User: The target is the bacterial thiamine biosynthesis protein ThiS: MAHITLNGESYECSASTIEELVAEVGASAKAIALAQNTQVVHAKNWAQTPIKENDEIEILQFVGGG

The starting nanobody, numbered sequentially along its chain, is: EVQLVESGGGLVKPGGSLRLSCAASGFTFSASALAWFRQAPGKEREFVSAIFKLGTTLYVDSVKGRFTISRDNAKNSLYLQMNSLRAEDTAVYYCAAAEVIGSPMDPETYWGQGTLVTVSS

In silico complex, binder last:
Amino acid sequence: MAHITLNGESYECSASTIEELVAEVGASAKAIALAQNTQVVHAKNWAQTPIKENDEIEILQFVGGG
Amino acid sequence: EVQLVESGGGLVKPGGSLRLSCAASGFTFSASALAWFRQAPGKEREFVSAIFKLGTTLYVDSVKGRFTISRDNAKNSLYLQMNSLRAEDTAVYYCAAAEVIGSPMDPETYWGQGTLVTVSS
């Protein structure tokens, strides 16, 4: 389990990869972009990108108007 | 009340430039990721560019090298500098914000009402 910052909040992460994290937080269908330690991680690379202790992760989710 | 108000749209000839602004209020701007979307007549709204809370930027391939997104947290404002405009850039441009301070599973999304950009000879 890694202790990370997710979207500005402390998060205890049981996921091992970015893909697992996106699924764990329910963002697989909604996420349009992700940055790990201020580097964009494209969706094609999520499955092979490991999560490390103290990672700073931002997930962008923009849903329809309103 | 959350507000996002876009401005700076207008009529411009191909090759021209416009600078869009988005004035924000009613939420914690500095803790939010911000984006521009656009919707051409008869088409679905499409992603144009985003700027993450920590400053990382992202662009759709069709605008890379021509558009520059920026934010000014002191002024609660988001900008889009659009250069080398083309007819296919004609659309209503929307400012969007995702509140980044809370739940990663249920982020709040806010949208402006849009500003029209017309690129025509």
């Amino acid at each position: 389990m890694a202790h990370i910052t997710l979207n500005g909040e402390s998060y205890e992460c049981s996921a091992s990869t970015i893909e697992e994290l996106v699924a764990e937080v329910g963002a697989s269908a909604k996420a349009i972009a992700l940055a790990q330690n201020t580097q964009v991680v494209h969706a094609k690379n999520w499955a092979q990108t490991p999560i490390k202790e103290n990672d700073e992760i931002e997930i962008l989710q923009f849903v329809g108007g309103g | 009340e959350v507000q996002l108000v876009e401005s700076g749209g207008g009529l411009v000839k191909p090759g021209g430039s416009l600078r869009l602004s988005c004035a924000a209020s009613g939420f914690t701007f500095s803790a939010s990721a911000l984006a521009w979307f656009r919707q051409a007549p008869g088409k679905e709204r499409e992603f144009v560019s985003a700027i993450f809370k920590l400053g990382t930027t992202l662009y759709v391939d069709s605008v890379k090298g021509r558009f520059t997104i920026s934010r000014d947290n002191a002024k609660n404002s988001l900008y889009l500098q659009m250069n080398s405009l083309r007819a296919e850039d004609t659309a209503v441009y929307y400012c969007a914000a995702a509140e980044v301070i809370g739940s990663p599973m249920d982020p709040e999304t806010y949208w402006g009402q849009g500003t029209l950009v017309t690129v025509s000879s």

Expert: Every structure and outcome here comes from a computational prediction rather than an experiment.

User: In the first trial, might changing the nanobody's alanine 33 to lysine be expected to make it bind more poorly?

Expert: Yes, poorer binding is expected. Ala33, in CDR1, rests against target Leu60, and the lysine variant cannot be placed reliably on ThiS. A long, charged side chain probably fits badly against this nonpolar spot. The start remains the running best.

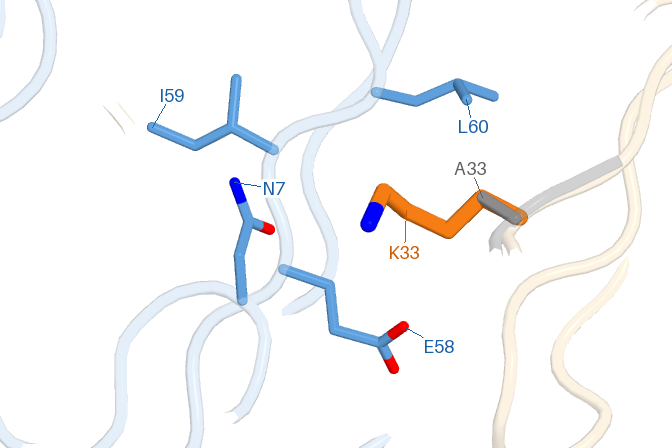
Alanine 33 to lysine, with the old side chain gray, the new one orange, and target Asn7, Glu58, Ile59 and Leu60 blue. Only one of the repeated predictions is pictured each time, with dashes for its possible hydrogen bonds; the text counts only contacts that most of the models share.

User: Say whether phenylalanine 52 to methionine raises binding.

Expert: It doesn't; it lowers predicted binding. Phe52, in CDR2, lies across target Ala33, Leu34, Ala35, Glu58 and Leu60, all in strands. Methionine leaves the binding arrangement uncertain, suggesting that a flexible chain cannot replace the broad, flat ring.

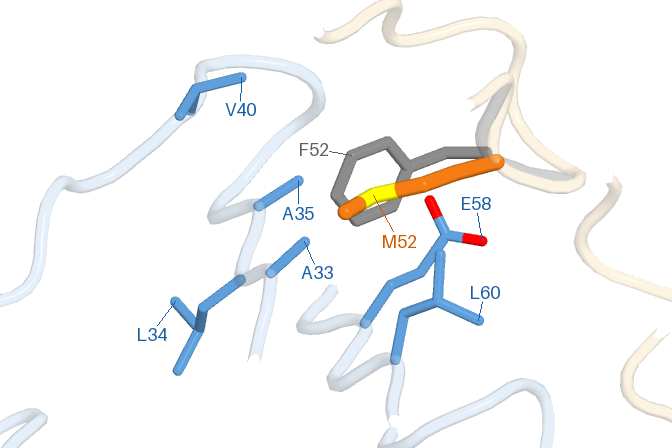
Phenylalanine 52 to methionine, beside target Ala33, Leu34, Ala35, Glu58 and Leu60.

User: Does isoleucine 101 to leucine, with methionine 105 to isoleucine, make this a weaker binder?

Expert: No, predicted binding is essentially unchanged. In CDR3, position 101 gives up only a glancing contact with target Asn7, while Ile105 meets target Val25 as methionine does. Elsewhere, binder Arg45 gains a hydrogen bond to the backbone of target Gly65, and binder Leu54 leaves target Glu56. Neither substitution is kept.

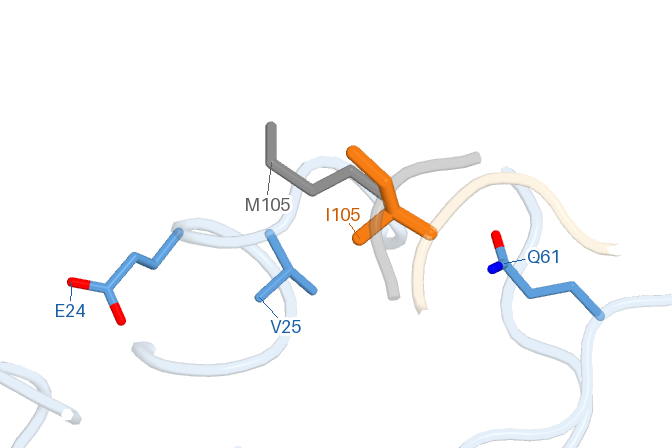
Methionine 105 to isoleucine, near target Glu24, Val25 and Gln61.

User: Do phenylalanine 52 to tryptophan and leucine 54 to tryptophan undermine what the running best already does well?

Expert: Yes, they undermine it in the prediction. Trp52 keeps the phenylalanine's partners and adds target Val40, while Trp54, also in CDR2, holds target Thr38 and Glu58 but loses Glu56. Two bulky rings may crowd this surface, though neither can be blamed alone.

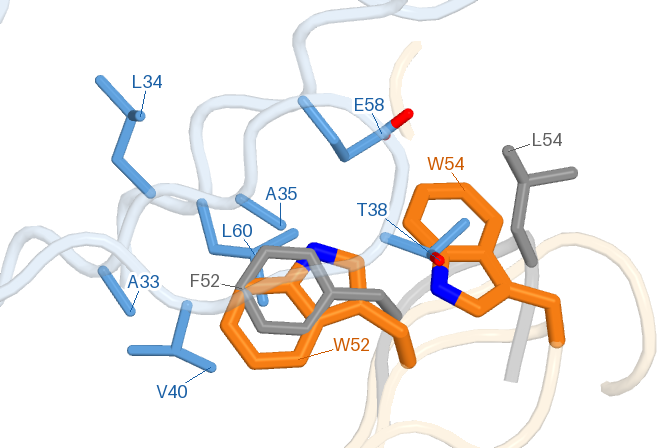
Phenylalanine 52 and leucine 54 to tryptophan, with target Ala35, Thr38, Val40, Glu58 and Leu60.

User: If leucine 58 to valine and isoleucine 101 to arginine were adopted, would they be worth keeping?

Expert: Not especially; computed binding barely changes. Leu58, in CDR2, sits against target Val40, whereas the shorter valine only grazes target Val40 and Ala33. Arg101 finds no lasting partner. Both positions seem fairly tolerant, and the start stays in place.

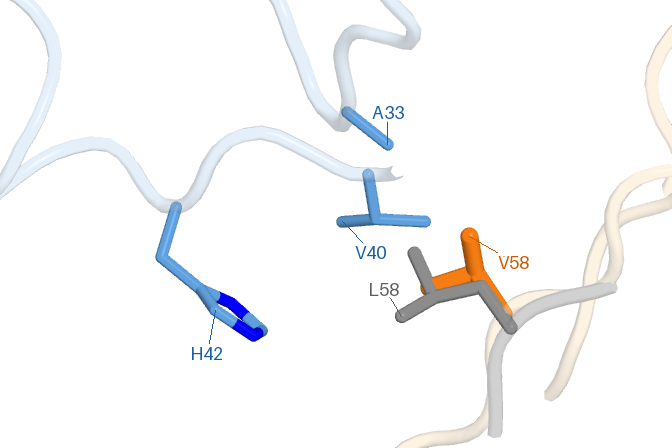
Leucine 58 to valine, near target Ala33, Val40 and His42.

User: Assess whether leucine 34 to valine, with phenylalanine 52 to leucine, damages binding.

Expert: It does; predicted binding suffers. Leu34, in CDR1, only brushes target Phe62, while binder Phe52 covers a wide patch of strand. The variant has no dependable docked arrangement. Losing the ring is the likelier cause, but this trial does not separate the two substitutions.

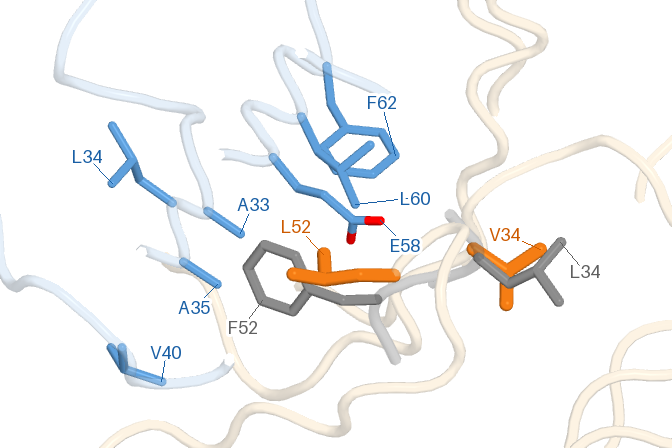
Phenylalanine 52 to leucine and leucine 34 to valine, with target Ala33, Ala35, Leu60 and Phe62.

User: Might a variant with lysine 53 to glutamate and threonine 56 to histidine bind more poorly?

Expert: Yes, poorer binding is expected. In the starting CDR2, the Lys53 backbone hydrogen-bonds to target Glu58, and Thr56 nestles against target Thr38 and bonds to its backbone. The variant's placement is too uncertain to read contacts from. Glutamate may be repelled by target Glu56 and Glu58, and histidine may not reproduce threonine's close fit.

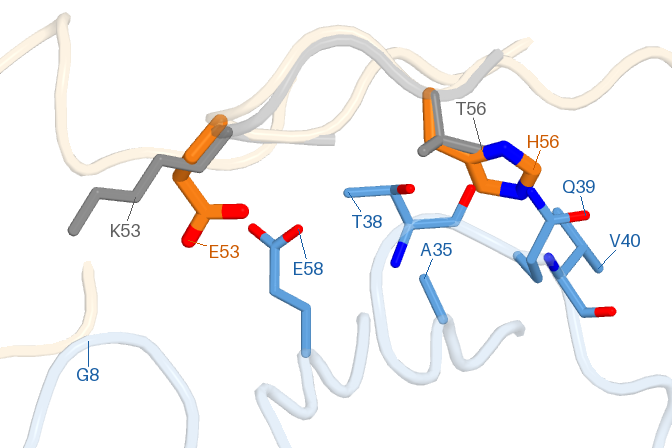
Threonine 56 to histidine and lysine 53 to glutamate, laid onto the earlier design's pose near target Thr38, Gln39 and Glu58.

User: Say whether lysine 53 to arginine, with proline 107 to leucine, raises binding.

Expert: It does, by a large predicted margin. Arg53 keeps the backbone bond and adds salt bridges to target Glu56 and Glu58, an acidic pair that suits its broad, positive tip. Leu107, in CDR3, lies against target Gln61 as proline does. Binder Arg45 also gains target Gly65 and binder Met105 gains target Leu6, while binder Ala33 loses target Leu60. The salt bridges are a plausible cause, but the credit belongs to the pair, which is carried forward in the new running best.

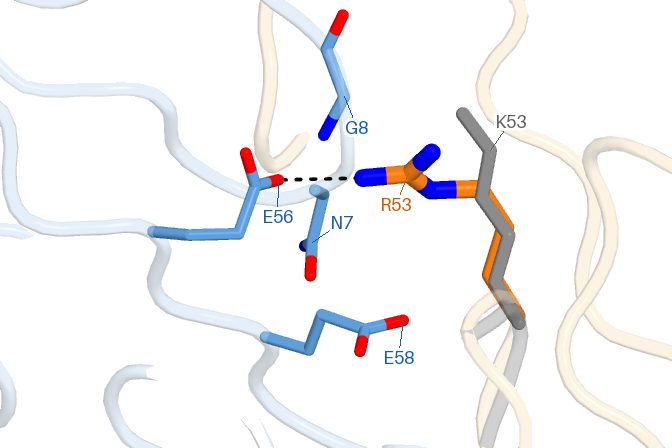
Lysine 53 to arginine, with target Asn7, Gly8, Glu56 and Glu58.

User: Do leucine 54 to asparagine and proline 104 to methionine make this a weaker binder?

Expert: Yes, far weaker in the prediction. Leu54 fits against target Thr38, Glu56 and Glu58, but asparagine only skims Thr38 and Glu58, and binder Arg53 loses its salt bridge to Glu56. Met104, in CDR3, retains proline's contacts with target Leu6, Asn7, Glu9 and Tyr11 and adds a backbone bond to Glu9. That points toward position 54, although losing proline's rigidity could also matter.

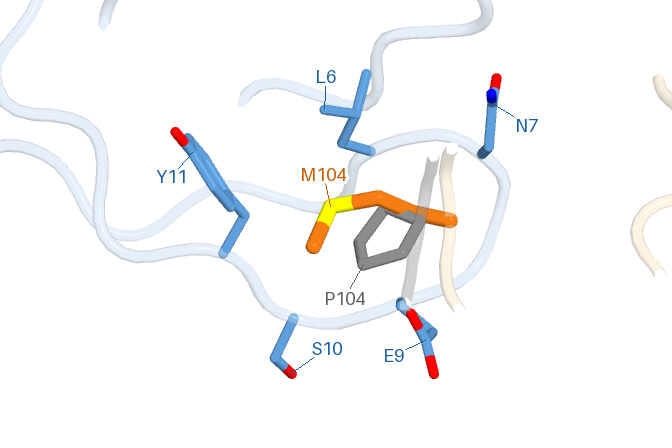
Proline 104 to methionine, beside target Leu6, Asn7, Glu9 and Tyr11.

User: Do phenylalanine 52 to valine and leucine 54 to isoleucine undermine the running best?

Expert: Yes, they are predicted to undermine it severely. Val52 still reaches target Glu58 and Leu60 but lets go of Ala33, Leu34 and Ala35. Ile54 keeps target Thr38 and Glu56 and loses Glu58. Valine appears too short to span the strands, and isoleucine's different branching may add to the cost.

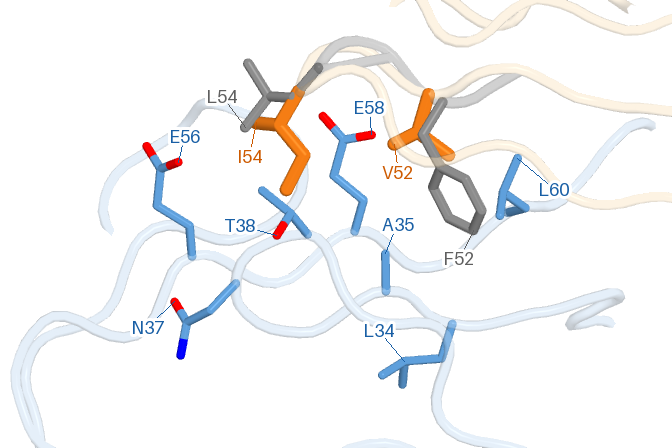
Phenylalanine 52 to valine and leucine 54 to isoleucine, with target Leu34, Ala35, Thr38, Glu56, Glu58 and Leu60.

User: Would leucine 107 to isoleucine be worth keeping for binding purposes?

Expert: Not especially; modelled binding barely changes. Leucine's firm contact with target Gln61 becomes light contact with Asn7, Ile59 and Gln61, and binder Arg45 loses its bond to target Gly65. Neither detail seems essential, and Leu107 stays.

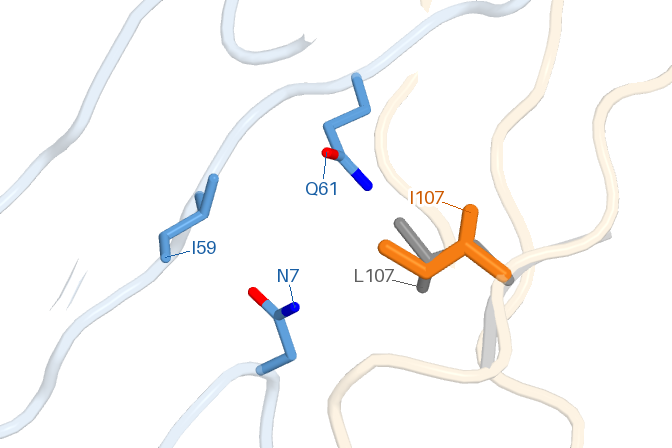
Leucine 107 to isoleucine, near target Asn7, Ile59 and Gln61.

User: Assess whether phenylalanine 52 to leucine, on its own, damages binding.

Expert: It does; binding is predicted to suffer. Like valine, leucine holds target Glu58 and Leu60 but loses Ala33, Leu34 and Ala35. Farther away, the binder's framework Trp111 loses its hold on target Val63 and Gly64. With the substitution isolated, the inference is firmer that this site needs the ring's shape as well as its nonpolar character.

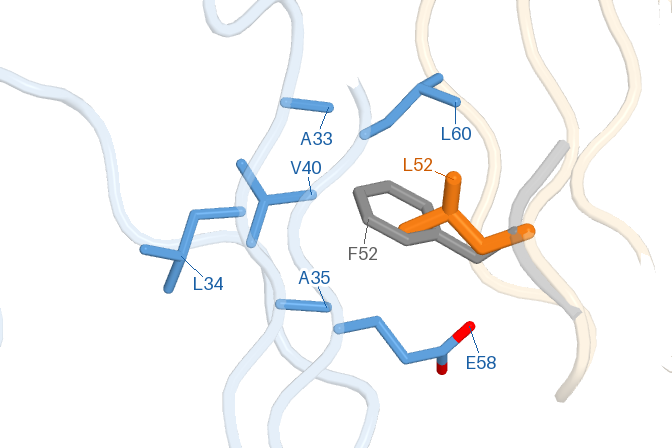
Phenylalanine 52 to leucine, beside target Ala33, Leu34, Ala35, Glu58 and Leu60.

User: Might the alanine 97 to tyrosine variant be expected to bind more poorly?

Expert: Yes, much poorer binding is expected. At the base of CDR3, either residue only grazes target Phe62, so direct contacts do not explain the drop. The binder's framework residues Phe37 and Arg45 lose target Ile32 and Gly65, respectively, which hints that the large ring disturbs the nanobody's own packing.

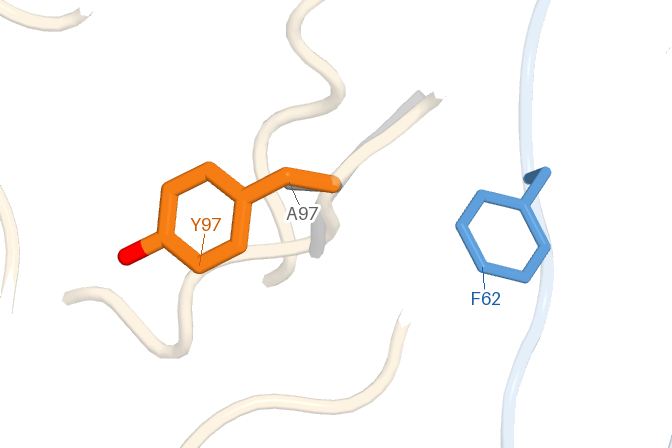
Alanine 97 to tyrosine, with target Phe62.

User: Say whether alanine 97 to isoleucine raises binding.

Expert: It doesn't; it lowers predicted binding sharply. Ile97 makes no consistent contact with ThiS, and the nanobody shifts position. Binder Phe37 and Phe47 both leave target Ile32, with Phe47 meeting target Phe62 instead. Taken with the tyrosine result, this suggests that position 97 has room only for something small.

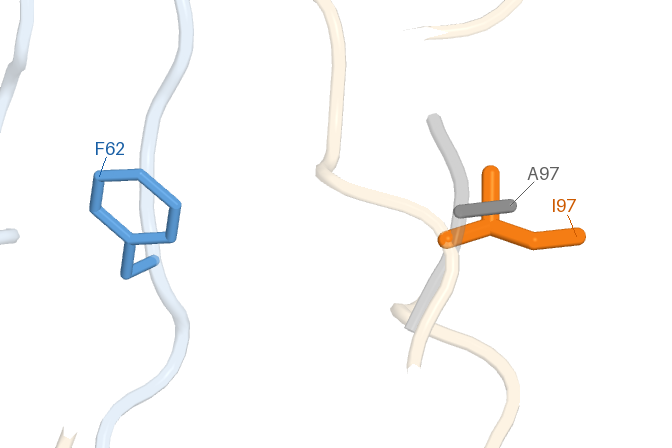
Alanine 97 to isoleucine, with target Phe62.

User: Do alanine 35 to isoleucine and threonine 109 to valine make this a weaker binder?

Expert: Yes, it is predicted to be weaker. Ala35, in CDR1, touches target Phe62, whereas isoleucine meets Leu60. Thr109, in CDR3, lies against target Phe62 and Val63 and hydrogen-bonds to the Val63 backbone. Valine, similar in size but lacking the hydroxyl, keeps none of this. Either the added bulk or the missing bond could be responsible.

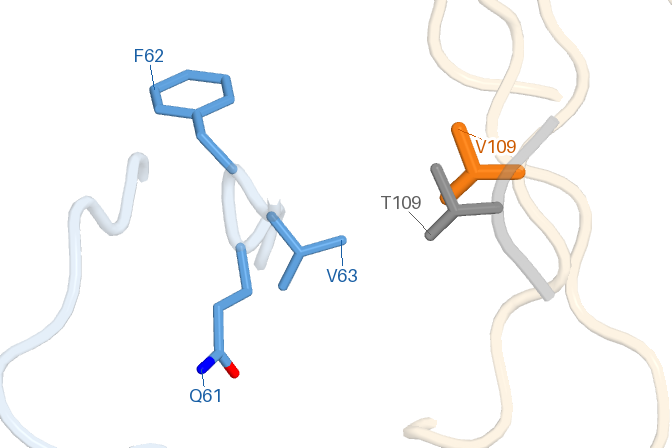
Threonine 109 to valine, near target Gln61, Phe62 and Val63.

User: Do leucine 54 to arginine and leucine 107 to serine undermine what the running best does well?

Expert: Yes, they undermine its predicted binding. Arg54 forms a salt bridge with target Glu56 but gives up leucine's contacts with Thr38 and Glu58, and the small Ser107 no longer holds target Gln61. An extra charge pair apparently cannot make up for the packing lost across both sites.

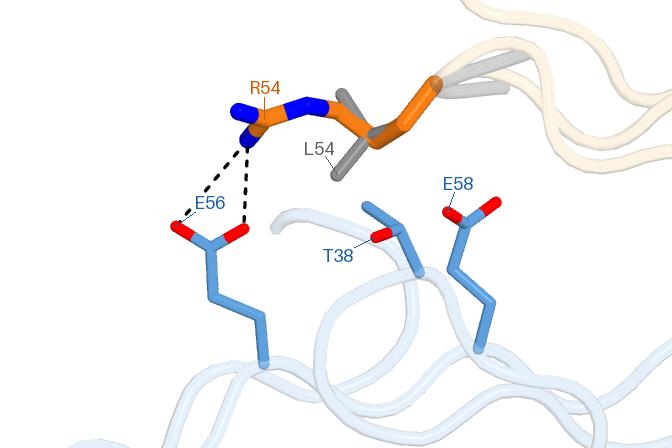
Leucine 54 to arginine, beside target Thr38, Glu56 and Glu58.

User: If alanine 98 to glutamate were adopted, would it be worth keeping?

Expert: Yes, predicted binding improves with it. Ala98, in CDR3, simply touches target Phe62. Glutamate lies along both Gln61 and Phe62 and hydrogen-bonds to their backbone, probably because its carboxylate can reach exposed amide groups there. Binder Ala33 also gains target Leu60 and Phe62, although binder Phe37 loses target Ile32. Glu98 joins the running best.

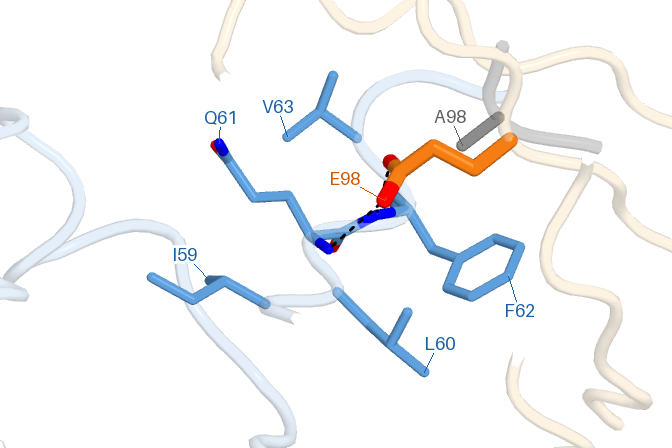
Alanine 98 to glutamate, with target Leu60, Gln61, Phe62 and Val63.

User: Assess whether threonine 57 to leucine, with serine 103 to glycine, damages binding.

Expert: It doesn't; computed binding improves. Position 57, in CDR2, only brushes target Val40 before and after. In CDR3, Ser103 has no regular partner, and glycine just grazes target Glu9. These contacts do not explain the gain, though glycine might let the loop settle more easily. Both substitutions are kept.

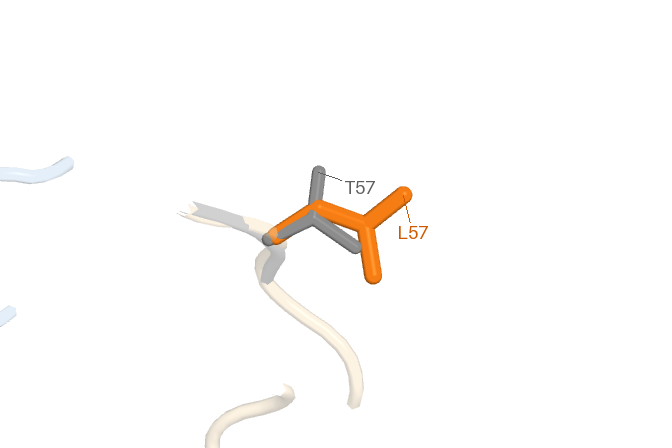
Threonine 57 to leucine, with no target residue close enough to be drawn.

User: Which design ranks best overall, and what does this target want from a binder?

Expert: The best design carries lysine 53 to arginine, threonine 57 to leucine, alanine 98 to glutamate, serine 103 to glycine and proline 107 to leucine, and it is predicted to bind far better than the start. Its sequence is: EVQLVESGGGLVKPGGSLRLSCAASGFTFSASALAWFRQAPGKEREFVSAIFRLGTLLYVDSVKGRFTISRDNAKNSLYLQMNSLRAEDTAVYYCAAEEVIGGPMDLETYWGQGTLVTVSS

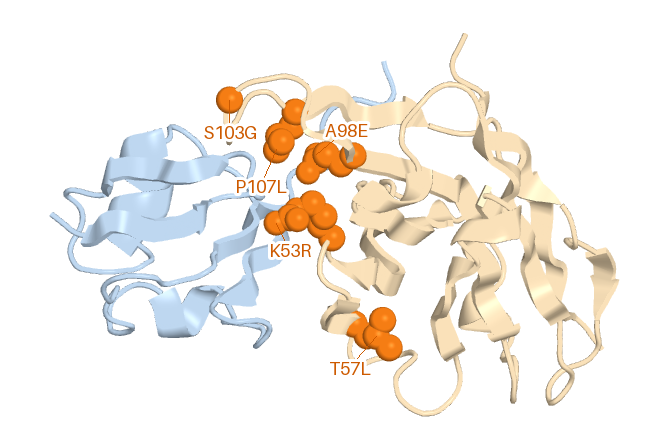
The whole final complex, with the target pale blue, the binder pale orange and the side chains that differ from the start as orange spheres.

In CDR2, the predictions favor phenylalanine at 52 to span the target's strands, leucine at 54 against target Thr38, Glu56 and Glu58, and threonine at 56 to bond with the Thr38 backbone. Arginine at 53, beside the acidic patch, is favored together with leucine at 107, although the final model shows only Arg53's backbone bond and not its salt bridges.

Around target Phe62, they favor a pocket of small and aromatic binder residues: Ala33, Ala35, Ala96, Phe37 and Trp111. Binder Glu98, Thr109, Trp111 and Arg45 supply hydrogen bonds to the target backbone from Gln61 to Gly64. Binder Pro104 and Met105 add nonpolar contact around target Leu6.

Binder positions 58, 101, 105 and 107 appear to tolerate conservative substitutions. The predictions disfavor lysine at 33, bulk at 97 and any tested replacement of Phe52. On the less certain evidence of paired substitutions, they also argue against replacing Leu54, placing an acid at 53, enlarging Ala35 or removing the hydroxyls at 56 and 109.